User: Which surface of the target does this nanobody cover? The target is RsbW, a serine/threonine-protein kinase from Actinomycetes.

Target sequence: MTDAVVIEHSLHACVDPDCLGKVHALVEQLWAESVDVAEIDRILFESAVLEIAGNIVQHSVSDQPILCNLTLRIYPTRLEAVFCDTAEEAAVDVESATMPDDLAESGRGLAMTKRALDQLSYQREGHVNCWRLSRTRTG

Starting nanobody: QVQLVESGGGLVQAGDSLRLSCAASGRTDDIYWMGWFRQAPGKERERVASIYVRIGYTDYADSVKGRFTISRDNAKRTLYLQMNTLKPEDTAVYYCAAVDLGLKAYWGQGTQVTVSS

Structure prediction before any mutation:
């Protein structure tokens, strides 16, 4: 069995206060085209995607337009999201994020999000931040 | 570990309002997502409203946008659904749901809302 992409949708936008609405609309379009993703997978994946989008918006303080590309993919076995943006490098350590009681609020959100996913990673490539999310489907 | 109990359902006329409540008890501190679903007779359960607890983002099914409002009172550990301008097609059993840090989904037993024309 090949693990070929079943459905792929992308969004290209400037990062602004409306970003969460635009991201959510893309996720809704993804669900409308696939009826066989389990509800728990939908809830957890969309929650993770919105948390990362919120982090991008929160950390996008600039006089210049910040561009974001979001790609969402459904595979037979998993769900993927890739955010790439032109903001400054994120001051966050994704690998060390856990669920300790006294983490700062942004670190707590990432720790919760890591638990909803099989993989959450962040890389800076040149002048572009890239976040990669993956969740294995229960169904 | 989390128990959800809905209340506030009933029989009303079209155009009326109702406010549903969902009291959460048990280990509620790390709830990640909460929402309302409904199921009309002979139909599949559908998501009506969502709140993404950490970021505060809310979302609604198209059929209820502008009429329904989801909100949460953290101090009382209660989720609300304010339903305005009710229509007969809103008739359903309404369920509260939550997802916590243990990645477990919890459901209430449901509360009946009936809207007569």
């Amino acid at each position: 069995m090949t693990d070929a992409v079943v459905i792929e949708h992308s969004l290209h936008a400037c990062v602004d206060p409306d970003c969460l609405g635009k991201v959510h609309a893309l996720v809704e379009q993804l669900w409308a085209e696939s009826v066989d993703v389990a509800e728990i997978d939908r809830i957890l994946f969309e929650s993770a995607v919105l948390e990362i989008a919120g982090n991008i918006v929160q950390h996008s303080v600039s006089d210049q337009p910040i561009l974001c590309n979001l790609t969402l993919r459904i595979y037979p076995t998993r769900l993927e999201a890739v955010f790439c943006d032109t903001a400054e490098e994120a001051a966050v350590d994704v690998e060390s994020a856990t669920m300790p009681d006294d983490l700062a609020e942004s670190g707590r959100g990432l720790a919760m999000t890591k638990r909803a996913l099989d993989q959450l990673s962040y890389q800076r490539e040149g002048h572009v931040n890239c976040w990669r999310l993956s969740r294995t489907r229960t169904g | 570990q989390v128990q959800l109990v809905e209340s506030g359902g009933g029989l009303v006329q079209a155009g009326d309002s109702l406010r549903l409540s969902c009291a959460a008890s048990g280990r509620t501190d790390d709830i990640y997502w909460m929402g309302w679903f409904r199921q009309a007779p002979g139909k599949e359960r559908e998501r009506v409203a969502s709140i993404y607890v950490r970021i505060g983002y809310t979302d609604y099914a198209d059929s209820v946008k502008g009429r329904f409002t989801i909100s949460r009172d953290n101090a009382k550990r209660t989720l609300y659904l304010q339903m305005n301008t009710l229509k007969p097609e809103d008739t359903a059993v309404y369920y509260c749901a939550a997802v916590d840090l243990g990645l477990k989904a919890y459901w209430g037993q449901g509360t009946q809302v009936t809207v007569s024309s």

Advisor: It covers a largely helical face, with hydrophobic side chains lying among charged ones. All structures and binding effects here come from computation rather than experiment. Numbering is sequential along each chain, without an antibody scheme. Each trial is compared with the incumbent, the best design so far.

User: Binder Tyr32 in CDR1 touches target Ser47, Met112 and Ala116 and hydrogen-bonds to Thr113. Binder Tyr57 in CDR2 covers target Leu20, Gly21, His24 and Leu50. Does Y32I/Y57N push predicted affinity up or down?

Advisor: Down, sharply, and no reliable pose emerges. Both rings go at once, so neither replacement can be blamed alone.

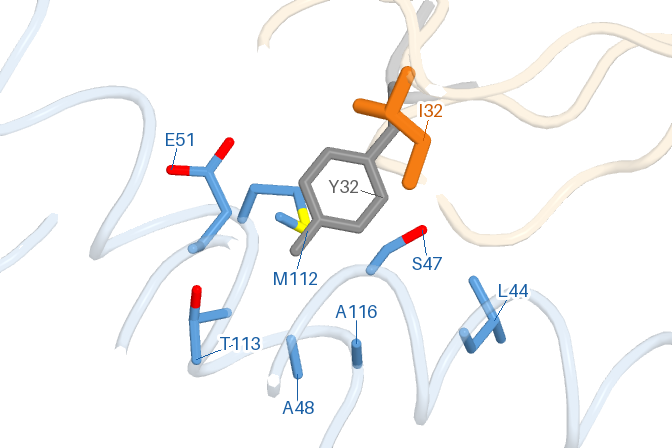
Y32I is shown near target Ser47, Met112 and Thr113, with the old side chain gray, the new one orange and target residues blue. Here and below, any dashes link polar atoms that lie close in one sampled model; the description keeps to bonds found in a majority of the models.

User: Binder Tyr52 in CDR2 hydrogen-bonds to target Glu46 and rests against Ser47 and Leu50. Would you expect Y52R to destabilise the complex?

Advisor: Yes, it is likely much less stable, with no dependable pose. Arginine could pair with glutamate, but probably cannot reproduce the ring's fit.

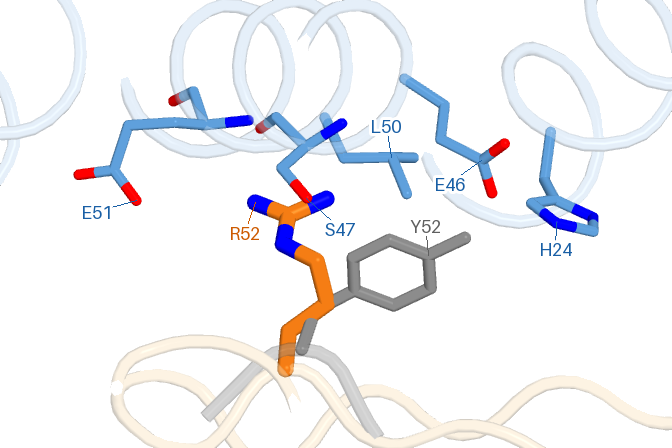
Y52R is overlaid on the incumbent's pose near target Glu46, Ser47 and Leu50.

User: Is the predicted effect of Y57N alone, at the ring covering target Leu20 and His24, positive, negative or null?

Advisor: Strongly negative, with placement again uncertain. Small, polar asparagine presumably covers this largely nonpolar patch poorly.

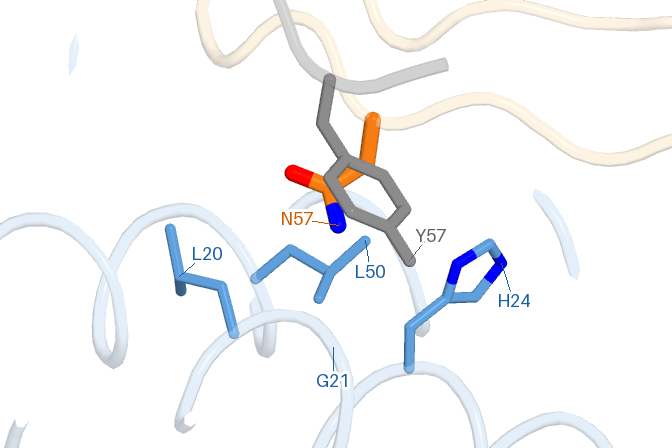
Y57N is shown with target Leu20, Gly21, His24 and Leu50.

User: Binder Asp59 in CDR2 hydrogen-bonds to target His24, close to Glu28. Binder Gly102 in CDR3 has no lasting contact. Does D59E/G102R move predicted affinity up or down?

Advisor: Far down, without a trustworthy pose. A longer acid might approach target Glu28, or arginine might crowd the loop; the pair leaves the cause open.

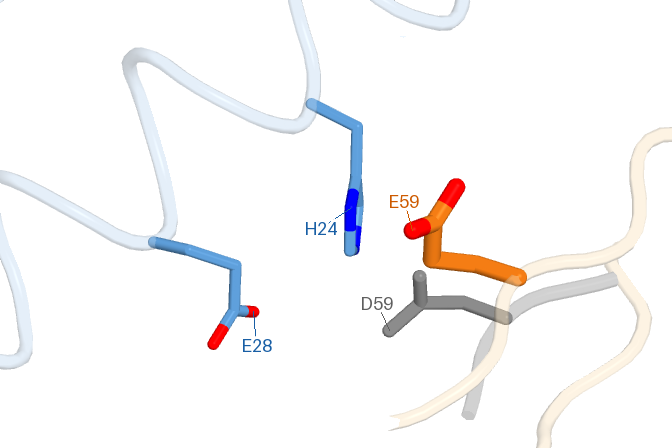
D59E is shown with target His24 and Glu28.

User: Would you expect Y52E/Y57F, at the binder tyrosines contacting target Glu46 and Leu20 respectively, to destabilise the complex?

Advisor: Yes, severely, and the prediction settles on no pose. Placing an acid beside target Glu46 is suspect, though not tested separately.

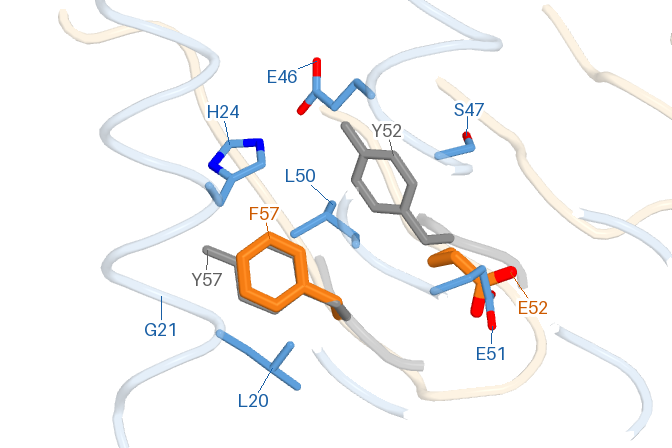
Y52E/Y57F is shown with target Leu20, His24, Glu46 and Leu50.

User: Binder Arg54 in CDR2 forms a salt bridge with target Glu51, hydrogen-bonds to the Glu105 backbone and touches Gly109 and Met112, near Arg108. Is R54Y's predicted effect positive, negative or null?

Advisor: Positive, making it the incumbent. Tyrosine gives up both polar links but lies against target Arg108, Gly109 and Met112. Replacing charge repulsion with ring packing apparently outweighs the lost salt bridge.

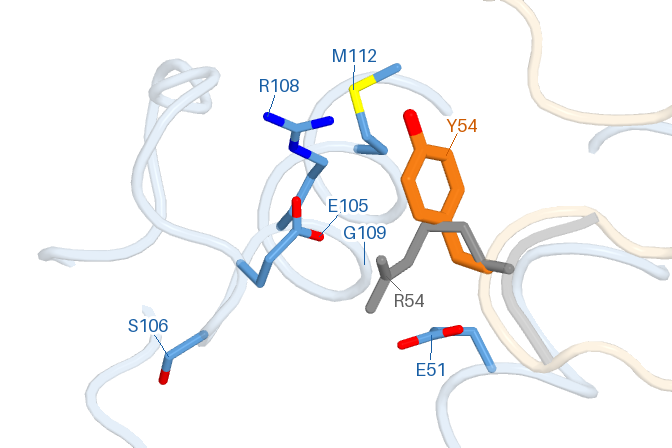
R54Y is shown with target Glu51, Arg108, Gly109 and Met112.

User: Binder Tyr57 now contacts target Leu20, Gly21 and His24. Does Y57E push predicted affinity up or down?

Advisor: Steeply down, with no credible pose. Like asparagine, glutamate lacks the flat nonpolar face this patch seems to need.

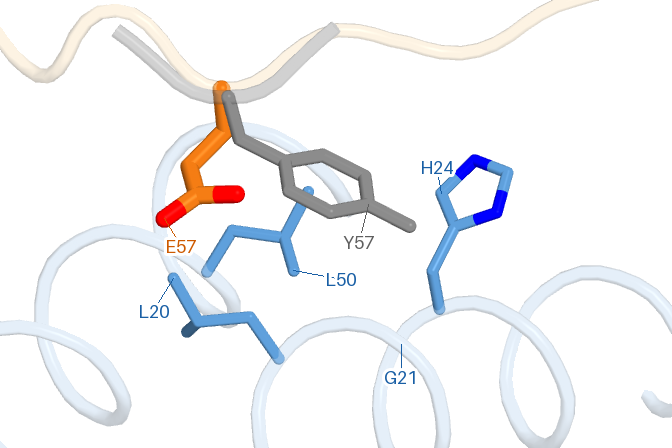
Y57E is overlaid on the incumbent's pose near target Leu20, Gly21 and His24.

User: Binder Leu101 in CDR3 touches target Met112, Arg115 and Ala116. Would you expect L101R to destabilise the complex?

Advisor: No, it is likely stabilised, and the replacement is kept. Arginine retains target Met112, reaches Met99 and makes a backbone hydrogen bond with Arg115. That longer reach may offset the positive charge beside target Arg115.

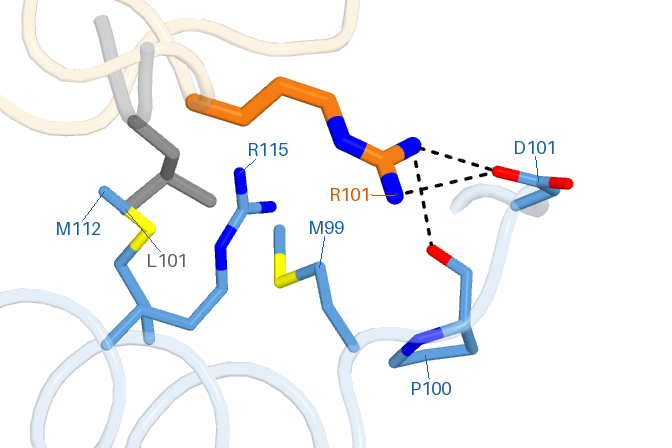
L101R is shown in the new pose, with the old binder overlaid, near target Met99, Asp101 and Arg115.

User: Is the predicted effect of D59Y, at the aspartate bonded to target His24 near Glu28, positive, negative or null?

Advisor: Essentially null, so the incumbent stays. Tyrosine still touches target His24, and losing the hydrogen bond may balance relief from the neighbouring negative charge.

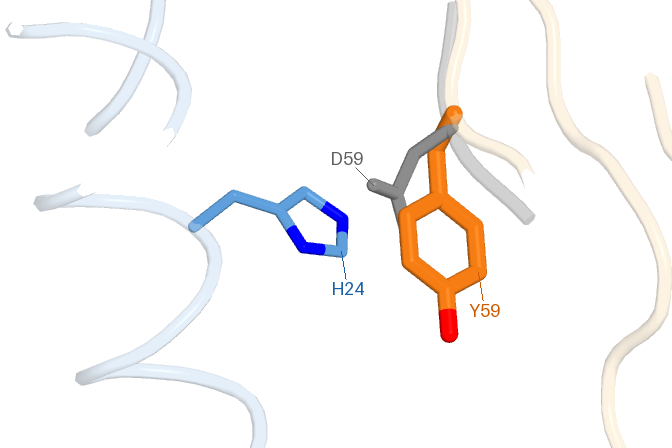
D59Y is shown with target His24.

User: Binder Asp30 in CDR1 forms a salt bridge with target Arg108, while binder Ala105 in CDR3 grazes target Ile40. Does D30W/A105L take predicted affinity up or down?

Advisor: Up, and both join the incumbent. Tryptophan spreads over target Met99, Leu103, Arg108 and Met112, and the new leucine meets target Ile43. Added hydrophobic burial is a plausible reason, but the credit cannot be divided.

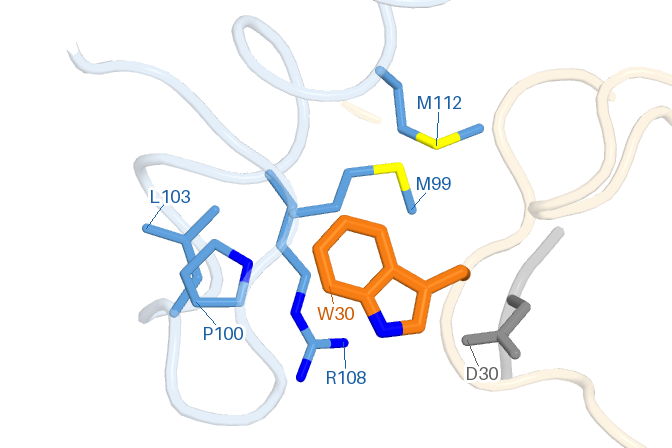
D30W is shown with target Met99, Leu103, Arg108 and Met112.

User: Binder Ile55 in CDR2 only brushes target Leu50 and Glu51. Binder Arg101 contacts target Met99 and Arg115 and now forms a salt bridge with Asp101. Would you expect I55L/R101L to destabilise the complex?

Advisor: No, stability likely stays about the same, and neither is kept. Binder Leu55 sits more firmly on target Leu50 and Glu51, while binder Leu101 touches target Met99, Met112 and Arg115. Extra packing may compensate for the lost salt bridge.

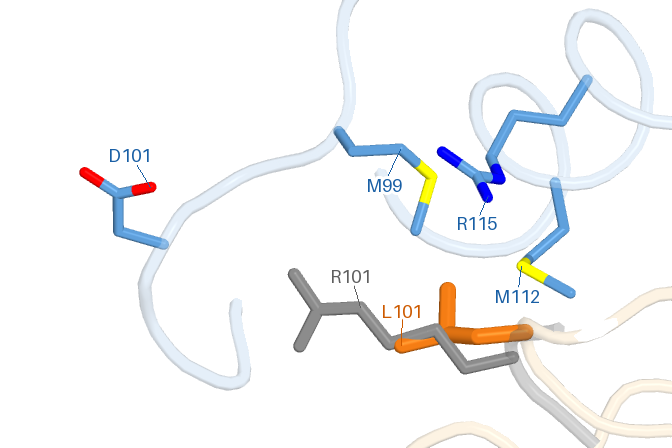
R101L is shown with target Met99, Asp101, Met112 and Arg115.

User: Binder Tyr32 now lies against target Leu44, Ser47 and Met112, hydrogen-bonded to Thr113. Is Y32F's predicted effect positive, negative or null?

Advisor: About null, so tyrosine stays. Phenylalanine loses target Thr113 but keeps the other contacts, suggesting that the hydroxyl is dispensable.

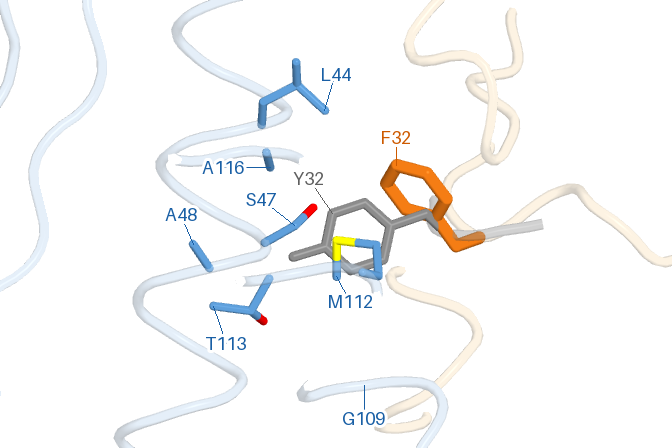
Y32F is shown with target Leu44, Ser47, Met112 and Thr113.

User: Binder Trp33 in CDR1 rests on target Ile43. Does W33L push predicted affinity up or down?

Advisor: Down, by a lot. Leucine scarcely reaches target Ile43 and Ser47, and binder framework residues Phe37 and Arg47 lose target Glu39. Tryptophan's bulk may support the surrounding interface.

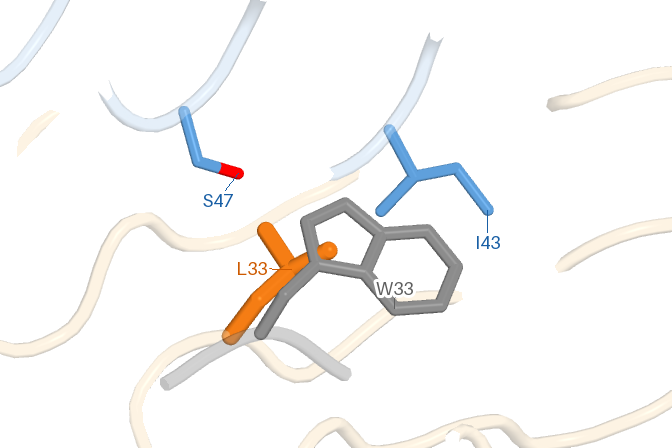
W33L is shown with target Ile43 and Ser47.

User: Would you expect I55E, at the isoleucine skimming target Leu50 and Glu51, to destabilise the complex?

Advisor: Yes, it is likely destabilised. Glutamate contacts both, but probably repels target Glu51. Binder Tyr32 also loses target Thr113, and binder Arg101 its salt bridge.

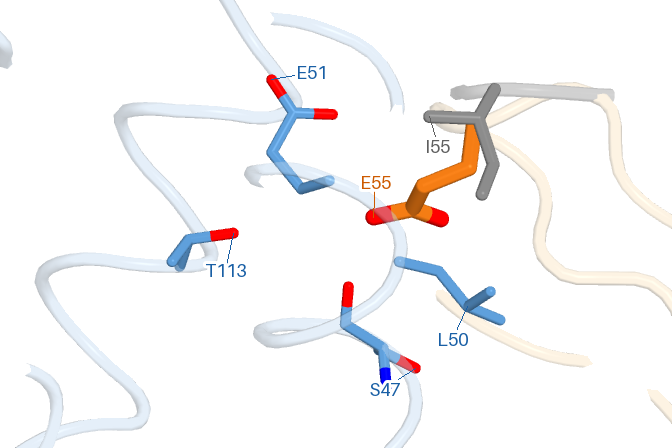
I55E is shown with target Leu50 and Glu51.

User: Binder Tyr57 covers target Leu20, Gly21, His24 and Leu50, and binder Gly102 now just grazes target Arg115. Is the predicted effect of Y57F/G102A positive, negative or null?

Advisor: Null, or nearly, leaving the incumbent in place. Phenylalanine covers the same patch, and alanine adds little contact. This suggests the ring is what matters, and points to Y52E as the trouble in Y52E/Y57F.

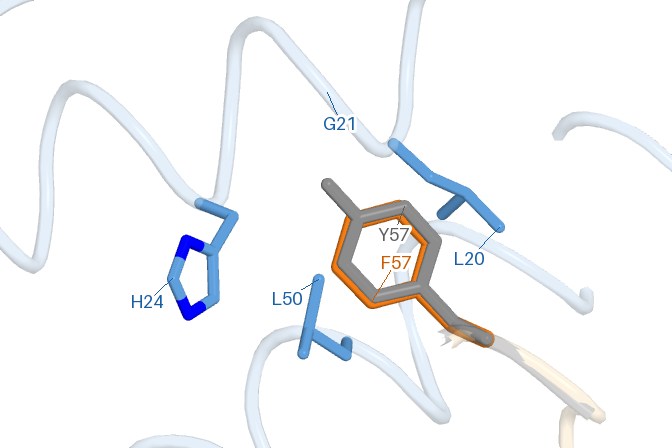
Y57F is shown with target Leu20, Gly21, His24 and Leu50.

User: Binder Tyr54 lies on target Arg108 and Gly109, and binder Arg101 engages target Met99, Asp101 and Arg115. Does Y54R/R101L move predicted affinity up or down?

Advisor: Down. The salt bridge to target Glu51 returns, but the one to Asp101 goes, and binder Asp29 and Trp30 lose target Arg108. Since R101L is tolerated alongside I55L, Y54R is the likelier cause, though not isolated here.

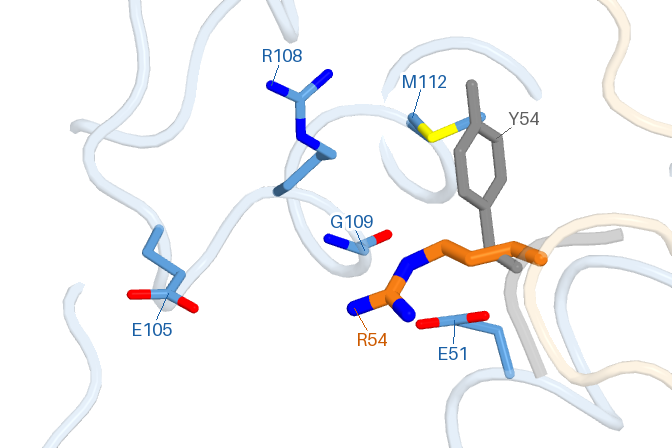
Y54R is shown with target Glu51, Arg108, Gly109 and Met112.

User: In CDR3, binder Val99 lightly touches target Ile40, Ile43 and Leu44, and binder Leu103 contacts target Leu44, Arg115 and Ala116. Would you expect V99A/L103F to destabilise the complex?

Advisor: Yes, it is likely less stable. Alanine no longer reaches target Leu44, phenylalanine loses Arg115, and hydrogen bonds to target Thr113 and His24 disappear elsewhere. Either size change could disturb the fit.

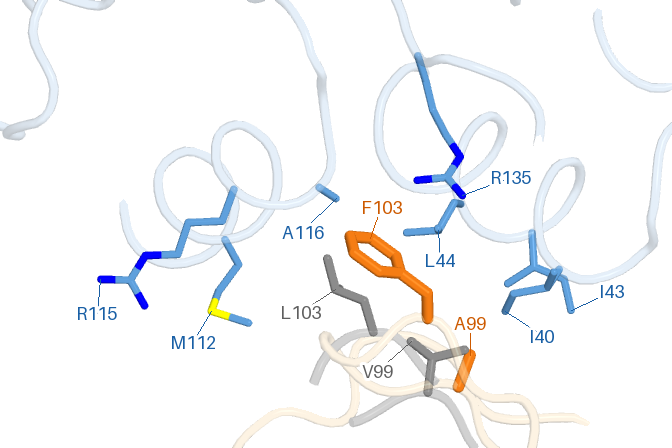
V99A/L103F is shown with target Ile40, Ile43, Leu44, Arg115 and Ala116.

User: Is the predicted effect of Y32L, at the ring contacting target Leu44, Ser47, Met112 and Thr113, positive, negative or null?

Advisor: Strongly negative. The binder shifts, leaving leucine against target Ser47 and Glu51, and binder Arg47 loses its salt bridge with target Glu46. Given that phenylalanine is tolerated, an aromatic ring probably anchors the pose.

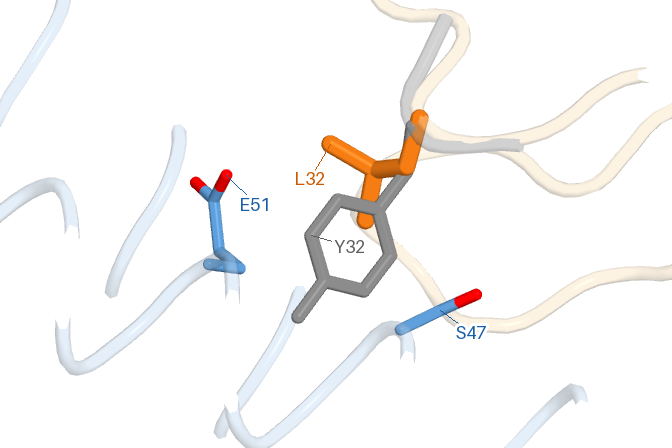
Y32L is shown in the new pose, with the old binder overlaid, near target Ser47 and Glu51.

User: Which design comes out best?

Advisor: The one carrying D30W/R54Y/L101R/A105L. Its predicted binding is far better than the starting nanobody's, and its interface is confidently modelled.

Its sequence: QVQLVESGGGLVQAGDSLRLSCAASGRTDWIYWMGWFRQAPGKERERVASIYVYIGYTDYADSVKGRFTISRDNAKRTLYLQMNTLKPEDTAVYYCAAVDRGLKLYWGQGTQVTVSS

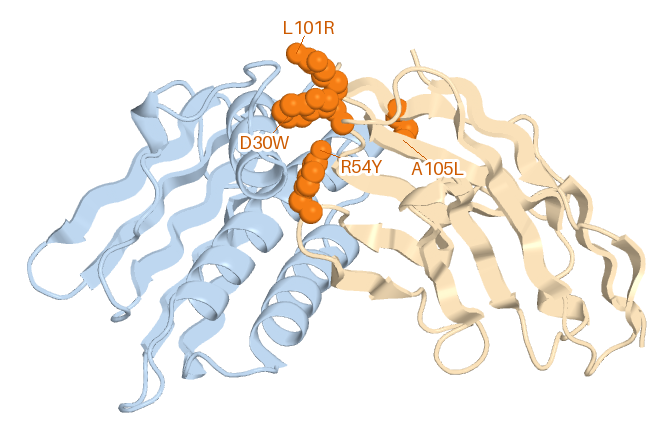
The whole final complex shows the target in pale blue, the binder in pale orange and the changed side chains as orange spheres.

User: What does this target want from a binder?

Advisor: The predictions favor aromatic coverage. On the binder, position 32 needs a ring against target Leu44, Ser47 and Met112, and position 57 needs one over target Leu20, Gly21 and His24; phenylalanine appears adequate at either. Binder Trp33 on target Ile43 and binder Tyr52 on target Glu46 are worth preserving, with binder Arg47 pairing with target Glu39 and Glu46.

Around target Arg108 and Met99, the predictions favor binder Tyr54 and Trp30, the latter tested only together with binder Leu105. Arginine suits binder position 101, although its advantage depends on context, and position 59 accepts aspartate or tyrosine.

They argue against smaller aliphatic residues at binder positions 32 and 33, small polar or acidic ones at 57, charge at 52, an acid at 55, and the pairs D59E/G102R and V99A/L103F. On this surface, a modelled salt bridge can be worth less than a well-placed ring.